# Designing a nanobody against a cupin domain

The starting design is a nanobody (VHH) set against a cupin 2 conserved barrel domain-containing protein from Alphaproteobacteria.

Target sequence: MSDNETQRPRFEIFRGADAPTLEECGCMTYEGDAPNLAAMQPRFAEATQARGEYNDVPYRRPGMSLARLWFKSGFPLPLHTHDCECLYYIVAGSVRMGSETLGAGDGFYVGADVPYSYTAGPEGVEILEFRNTDSFNIKVKDKPVEAWEKTVEVMRDASSRWDGENPPVRKMPEKV

Starting nanobody: EVQLVESGGGLVQAGGSLRLSCVASGITYLSYKMAWYRQPPGNERDWVATIKILKWDYADSVKGRFTVSRDNAKNTLYLQMNSLEPEDTATYYCWDAGRDIWGQGTLVTVSS

Backbone model:
Amino acid sequence: MSDNETQRPRFEIFRGADAPTLEECGCMTYEGDAPNLAAMQPRFAEATQARGEYNDVPYRRPGMSLARLWFKSGFPLPLHTHDCECLYYIVAGSVRMGSETLGAGDGFYVGADVPYSYTAGPEGVEILEFRNTDSFNIKVKDKPVEAWEKTVEVMRDASSRWDGENPPVRKMPEKV
Amino acid sequence: EVQLVESGGGLVQAGGSLRLSCVASGITYLSYKMAWYRQPPGNERDWVATIKILKWDYADSVKGRFTVSRDNAKNTLYLQMNSLEPEDTATYYCWDAGRDIWGQGTLVTVSS
């Protein structure tokens, strides 16, 4: 292992208030080709009535990163892959994955190049994403235009409620 | 060397259309957040459009007339501009948000 400047400090504190966004830190690269999604882009732009996704990256060092994502109610995260493994932990709210509903304290693991998707629950979701790398891709799995049209209508319906919503917050235990 | 090069600008009459391209070189992939800005003659640079995963944002002045898109296989960002107005006259720049790099710009002139 190299002793160069890319090694993590052996101890450090990080502050959530100082966290950059995914785009500010440049840790995620959009890869792959999804021509049907690209063709549907004007439909998504027309349908989306308010902002429903927020993120930041409180920790990013060689071999380790932590991202926080907030999705408002019903946000339809499309089927996609990353080129690294990721451990997800739900802090507040819920997600629906197929027939499963995962709430606060639940999580899931996704290996490199394994497709996954979810829809944010009725109160939205706050989710942590732990990765064993500080740089990774995202590849959206394309689907037929007809299937994207259904996602557009999900986005239209969900986003109509987002103005005025707040992301869910973790409740403090009563005996704290 | 990482570079963004815009093209497709030119002179067009009001009501016309243009498609701008921004080609990246020296990198394998565009950042997931890309944007278009424009600078009208003698004015400051204004935001036009942003593209992410399932998120397309537009300035109010261009909504419904402009469409941002990307082709990752070609490392290219596009701006389709329809129903052009003289007020759209500007130098248009692409921005790779993740790398904080800008292109050199392409001039669009819309005549009345």

Residues are numbered sequentially along each chain, with no antibody numbering scheme. All structures and binding outcomes here are computational estimates, and none has been measured.

The nanobody sits mainly on its first two binding loops. In CDR1, Tyr29 and Tyr32 lie along the target's strand running from Met28 to Glu31. The nanobody's Lys33 and Lys52 form salt bridges with Glu23 on a target helix. In CDR2, Ile53, Leu54 and Trp56 cover a largely hydrophobic surface that includes the target's Tyr30, Phe44 and Pro78. A few framework residues also reach the target, while CDR3 only brushes it.

Each design is built from, and compared with, the best one so far, called the incumbent.

## CDR2 and the hydrophobic surface

Alanine in place of the nanobody's Ile53 is predicted to impair binding severely. The isoleucine nestles against the target's Tyr30, Ile138 and Val140, and with alanine the complex has no reliable pose. A lone methyl group probably leaves too much of this greasy patch uncovered.

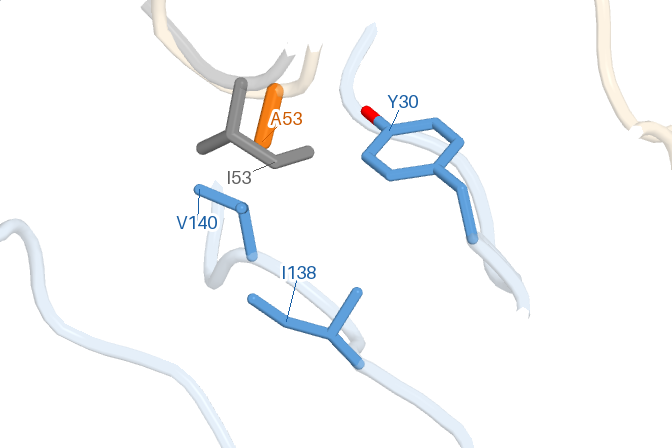
Alanine in place of Ile53 beside the target's Tyr30, Ile138 and Val140, with the old side chain gray, the new one orange and target residues blue. Here and below, any dashes link polar atoms that lie close in one sampled model; some don't hold up in repeat predictions, and the text doesn't count them.

Tyrosine in place of Leu54, next door, underperforms in silico. Leucine touches the target's Phe44, Pro78 and Met155, whereas the tyrosine design cannot be placed with confidence. A longer, rigid side chain with a polar tip may suit these nonpolar neighbors poorly. The starting design remains the incumbent.

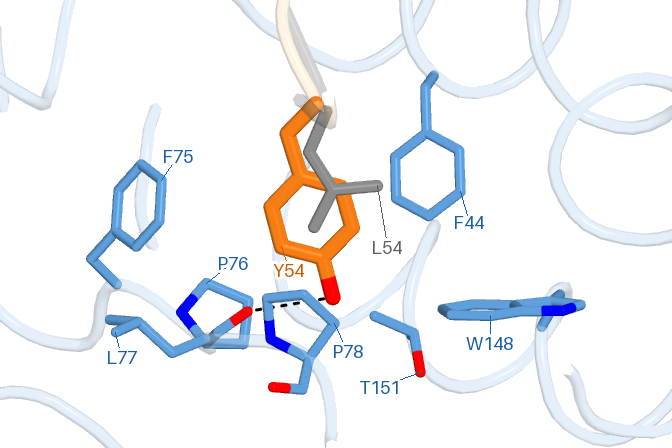
Tyrosine in place of Leu54, with target residues including Phe44, Pro78 and Trp148.

## Across the three loops

A design with arginine in place of Tyr29, asparagine in place of Leu54, threonine in place of Lys55 and lysine in place of Gly98 is computed to be strongly unfavorable. Its position on the target is uncertain. It gives up the ring lying against the target's Thr29 and Glu31 and puts a polar amide where leucine meets Phe44. Either could matter, but the edits cannot be judged separately.

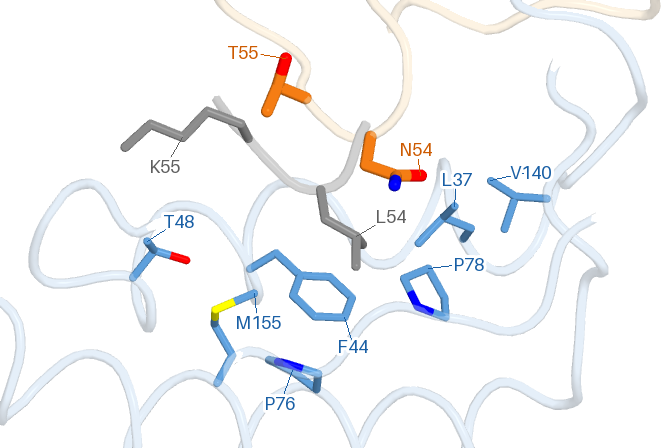
Asparagine in place of Leu54 and threonine in place of Lys55, near the target's Phe44, Thr48 and Pro78.

Combining threonine in place of Tyr29, glutamate in place of Tyr32, phenylalanine in place of Tyr58 and serine in place of Gly98 is predicted to be highly deleterious. No dependable pose emerges. Both CDR1 rings are gone, and the new glutamate would sit near the target's Glu23, so lost packing and charge repulsion are plausible contributors.

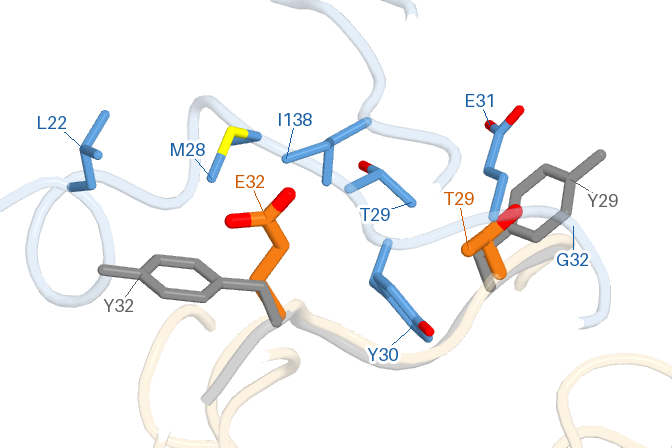
Glutamate in place of Tyr32 and threonine in place of Tyr29, overlaid on the earlier pose beside the target's Met28, Thr29 and Glu31.

Proline in place of Ala97, in CDR3, is predicted to improve binding. Alanine only grazes the target's Glu23, and proline adds just a light touch on Glu24. The larger changes lie in CDR1: the nanobody's Leu30 and Tyr32 gain backbone hydrogen bonds to the target's Tyr30 and Met28, respectively, and its Tyr29 gains a hydrogen bond to the target's Glu31. Trp56 loses contact with the target's Ala45.

Proline restricts backbone motion, so it may help the neighboring loop settle against the target strand. This design becomes the incumbent.

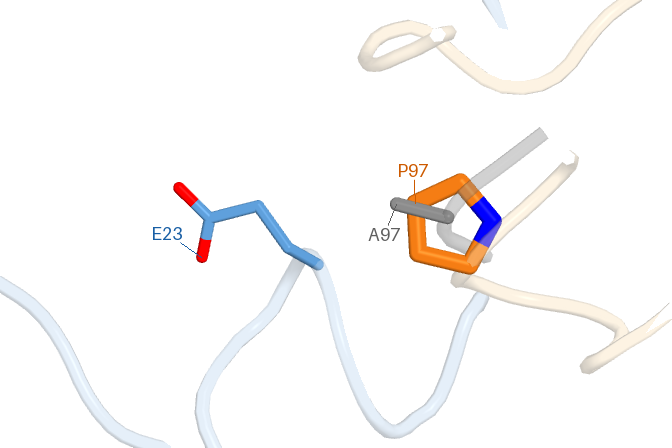
Proline in place of Ala97, next to the target's Glu23.

With asparagine in place of Tyr29, isoleucine in place of Leu30, tyrosine in place of Ser31 and glutamate in place of Gly98, the nanobody underperforms badly in silico. The modelled complex is too uncertain to read. The edits alter the stretch paired with the target strand and add an acid at Gly98, whose backbone bonds to the target's acidic Glu23. No single culprit can be identified.

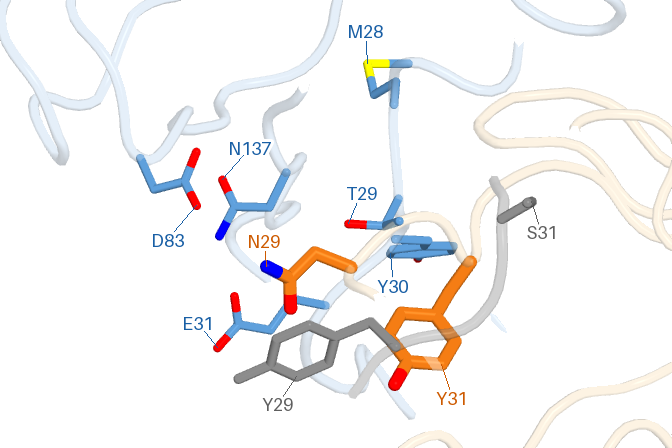
Asparagine in place of Tyr29 and tyrosine in place of Ser31, superimposed on the earlier pose along the target's Met28 to Glu31.

Glycine in place of Ser31, phenylalanine in place of both Tyr32 and Leu54, and valine in place of Trp56 are together predicted to impair binding greatly. Again there is no trustworthy pose. In the incumbent, Tyr32 hydrogen-bonds to the target's Glu23, and Trp56 spreads across its Leu37, Gln41 and Phe44. Losing that tyrosine's hydroxyl and the broad tryptophan ring could each contribute.

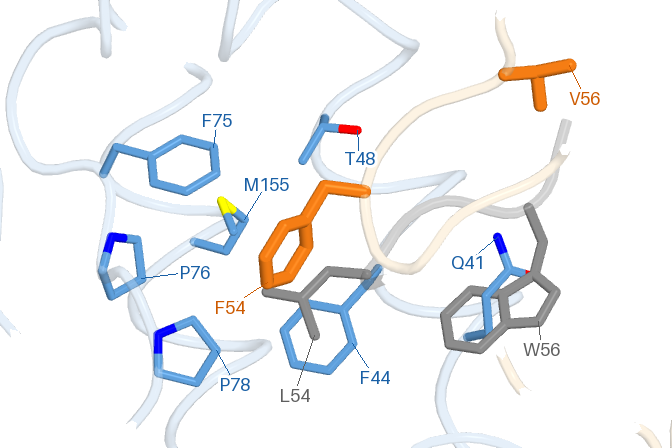
Phenylalanine in place of Leu54 and valine in place of Trp56, near the target's Gln41, Phe44 and Pro78.

## CDR1, CDR3 and the target strand

Glutamine in place of Ser31 is computed to be favorable. Serine only skims the target's Met28, Thr29 and Tyr30, while glutamine rests against the target's Gly26 and hydrogen-bonds to its backbone. The longer side chain apparently reaches a polar partner that serine cannot. Gln31 joins Pro97 in the incumbent.

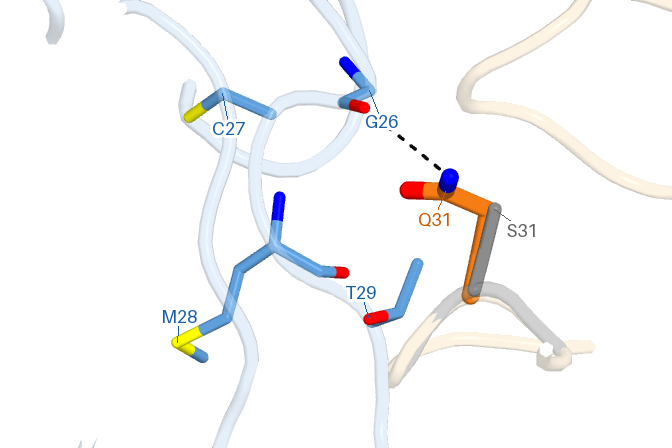
Glutamine in place of Ser31, alongside the target's Gly26, Cys27, Met28 and Thr29.

Alanine in place of Pro97, restoring the starting residue, is predicted to be strongly deleterious. Direct contacts hardly change: the faint touch on the target's Glu24 goes, and the nanobody's Lys52 no longer sits close to the target's like-charged Arg51. Neither explains so large a drop, which fits the idea that proline acts through loop shape.

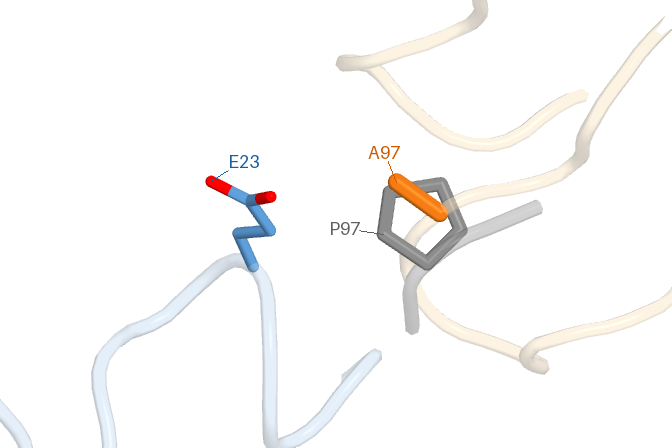
Alanine in place of Pro97, next to the target's Glu23.

Leucine in place of Tyr29 underperforms by a wide margin in silico. It still contacts the target's Thr29 and Glu31, and framework Asn72 gains a contact with that glutamate, but the tyrosine's hydrogen bond to Glu31 disappears. This suggests that nonpolar contact alone is insufficient beside an acidic partner. Tyrosine stays.

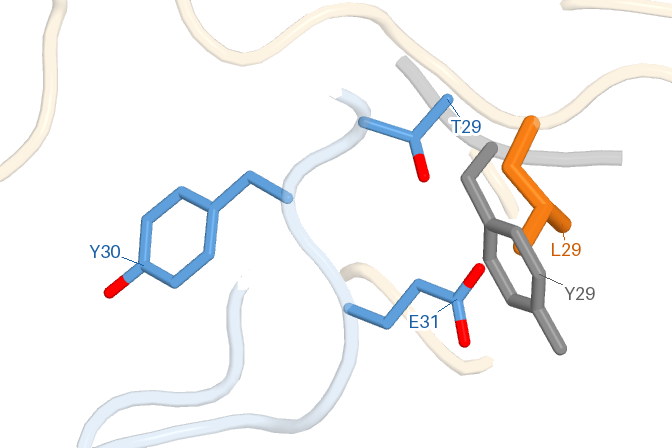
Leucine in place of Tyr29, facing the target's Thr29, Tyr30 and Glu31.

Glutamate in place of Leu30 is computed to be very unfavorable, and the binding mode is left unresolved. The leucine bonds to the target's Tyr30 through its backbone, which glutamate could also do in principle. The trouble may be a negative charge near the target's Glu31 and Asp33, or a disturbed loop conformation.

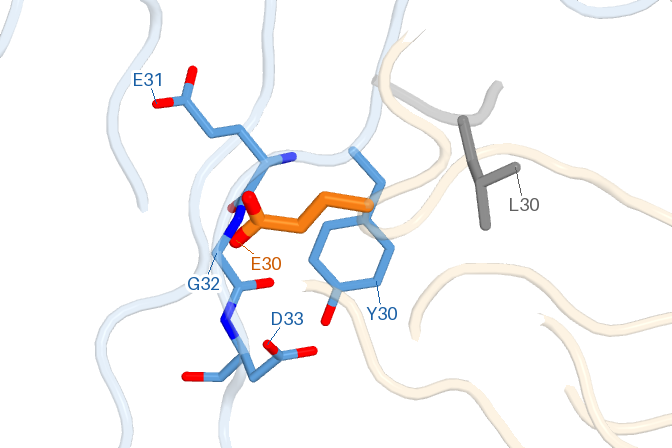
Glutamate in place of Leu30, laid over the earlier pose near the target's Tyr30, Glu31 and Asp33.

## Where CDR1 and CDR2 meet the helices

A design carrying arginine in place of Lys33, glycine in place of Lys52, leucine in place of Ile53 and isoleucine in place of Trp56 is predicted to impair binding sharply. The nanobody adopts a different pose. Arg33 forms a salt bridge with the target's Glu23 and a hydrogen bond to its Tyr30, but the Lys52 salt bridge is gone. Leu53 moves from the target's Tyr30 and Ile138 to the surface Trp56 had covered, and Ile56 finds no lasting partner. The new contacts seem not to compensate for the old arrangement.

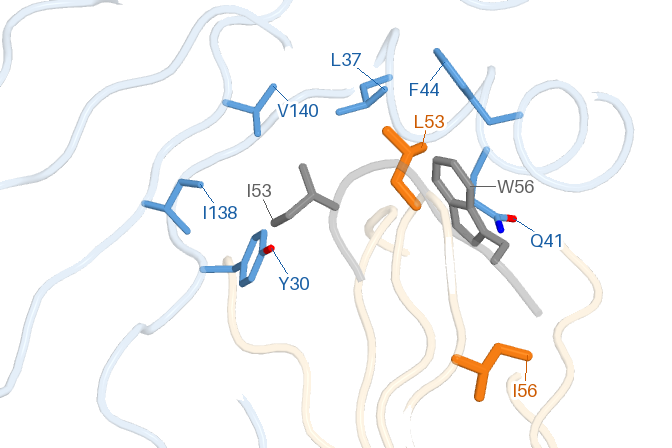
Leucine in place of Ile53 and isoleucine in place of Trp56, among the target's Tyr30, Leu37, Gln41, Phe44 and Ile138.

Phenylalanine in place of Leu54, on its own, is predicted to be severely deleterious. The ring keeps leucine's contacts with the target's Leu37, Phe44 and Pro78 and adds Trp148. Elsewhere, the nanobody's Trp56 gains a hydrogen bond to the target's Gln41 but leaves Leu37, and its Gly98 loses the backbone bond to Glu23. Taken with the tyrosine result, this suggests that an aromatic ring fits poorly here and may nudge the nanobody out of position.

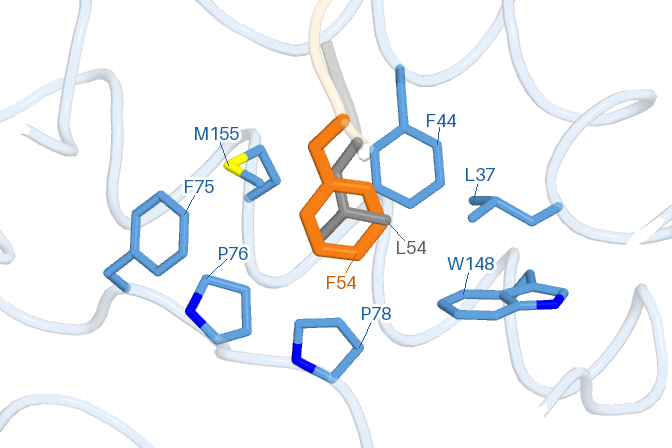
Phenylalanine in place of Leu54, surrounded by the target's Leu37, Phe44, Pro78 and Trp148.

Glycine in place of Tyr32 is computed to be highly unfavorable, with no convincing pose. The tyrosine lies against the target's Leu22, Glu23 and Met28, hydrogen-bonds to Glu23 and pairs its backbone with Met28. Glycine removes the whole side chain and probably loosens that backbone too.

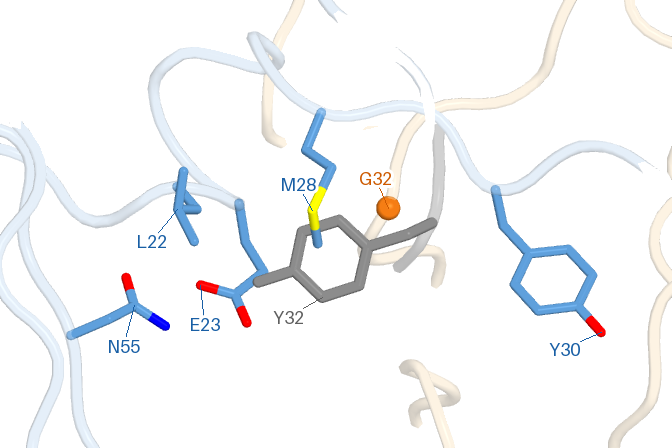
Glycine in place of Tyr32, near the target's Leu22, Glu23 and Met28.

Aspartate in place of Lys33, valine in place of Ile53, leucine in place of Tyr58 and isoleucine in place of Arg99 yield a design that underperforms heavily in silico. Its placement is unreliable. Aspartate would face the target's acidic Glu23, valine offers less surface to its Tyr30 and Ile138, and leucine cannot reproduce Tyr58's hydrogen bond to its Gln41. Any of these might contribute.

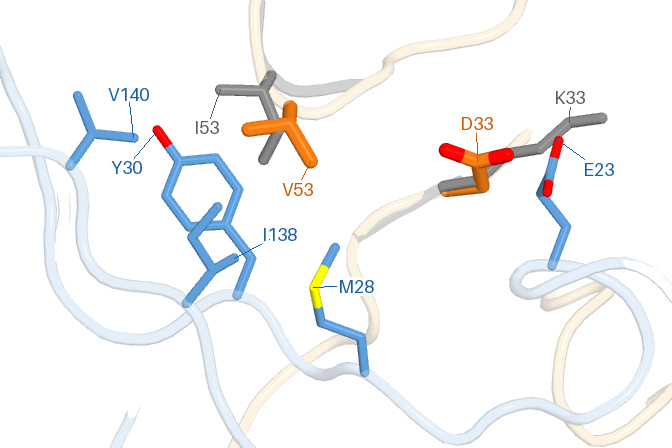
Valine in place of Ile53 and aspartate in place of Lys33, overlaid on the earlier pose by the target's Glu23, Tyr30 and Ile138.

A design with histidine in place of Tyr29, alanine in place of Lys33, arginine in place of Lys55 and threonine in place of Asp57 is predicted to be beneficial. Histidine preserves the contacts with the target's Thr29 and Glu31, including the hydrogen bond that leucine lacked. Alanine touches the target's Glu23, as lysine does in the incumbent, where it no longer makes a salt bridge.

Arg55 lies against the target's Arg51, whereas lysine only brushes Thr48; arginines can stack despite their shared charge. Position 57 has no steady contact before or after. Credit cannot be assigned to any one edit, and all four carry forward.

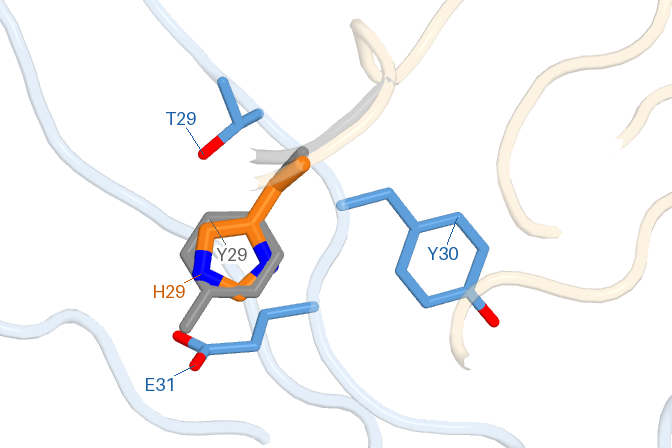
Histidine in place of Tyr29, facing the target's Thr29, Tyr30 and Glu31.

## What this target wants from a binder

That design, with His29, Gln31, Ala33, Arg55, Thr57 and Pro97, is the best overall. It outperforms the start by a large margin in silico, and its interface is modelled with confidence.

Final nanobody: EVQLVESGGGLVQAGGSLRLSCVASGITHLQYAMAWYRQPPGNERDWVATIKILRWTYADSVKGRFTVSRDNAKNTLYLQMNSLEPEDTATYYCWDPGRDIWGQGTLVTVSS

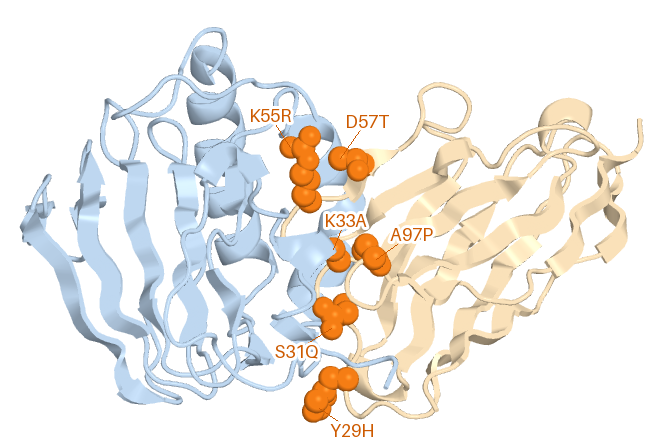
The final complex, with the target pale blue, the nanobody pale orange and side chains that differ from the start as orange spheres.

The predictions favor a CDR1 that pairs with the target strand through the backbones of Leu30 and Tyr32. They prefer a hydrogen-bonding ring at position 29, glutamine at 31 to reach the target's Gly26, and tyrosine at 32 against its Leu22, Glu23 and Met28. Position 33 can be small. In CDR3, they favor proline at 97, although it makes little direct contact.

In CDR2, the favored hydrophobic residues are Ile53 against the target's Tyr30 and Ile138, and Leu54 against its Phe44 and Pro78. Every improved design also keeps Trp56, Tyr58 and the Lys52 that pairs with the target's Glu23, though none of these is tested alone.

The predictions argue against cutting back the side chains at 32 and 53, putting an aromatic ring at 54, or dropping the hydrogen bond at 29. They also disfavor glutamate at 30 and, less certainly, new acids facing the target's Glu23.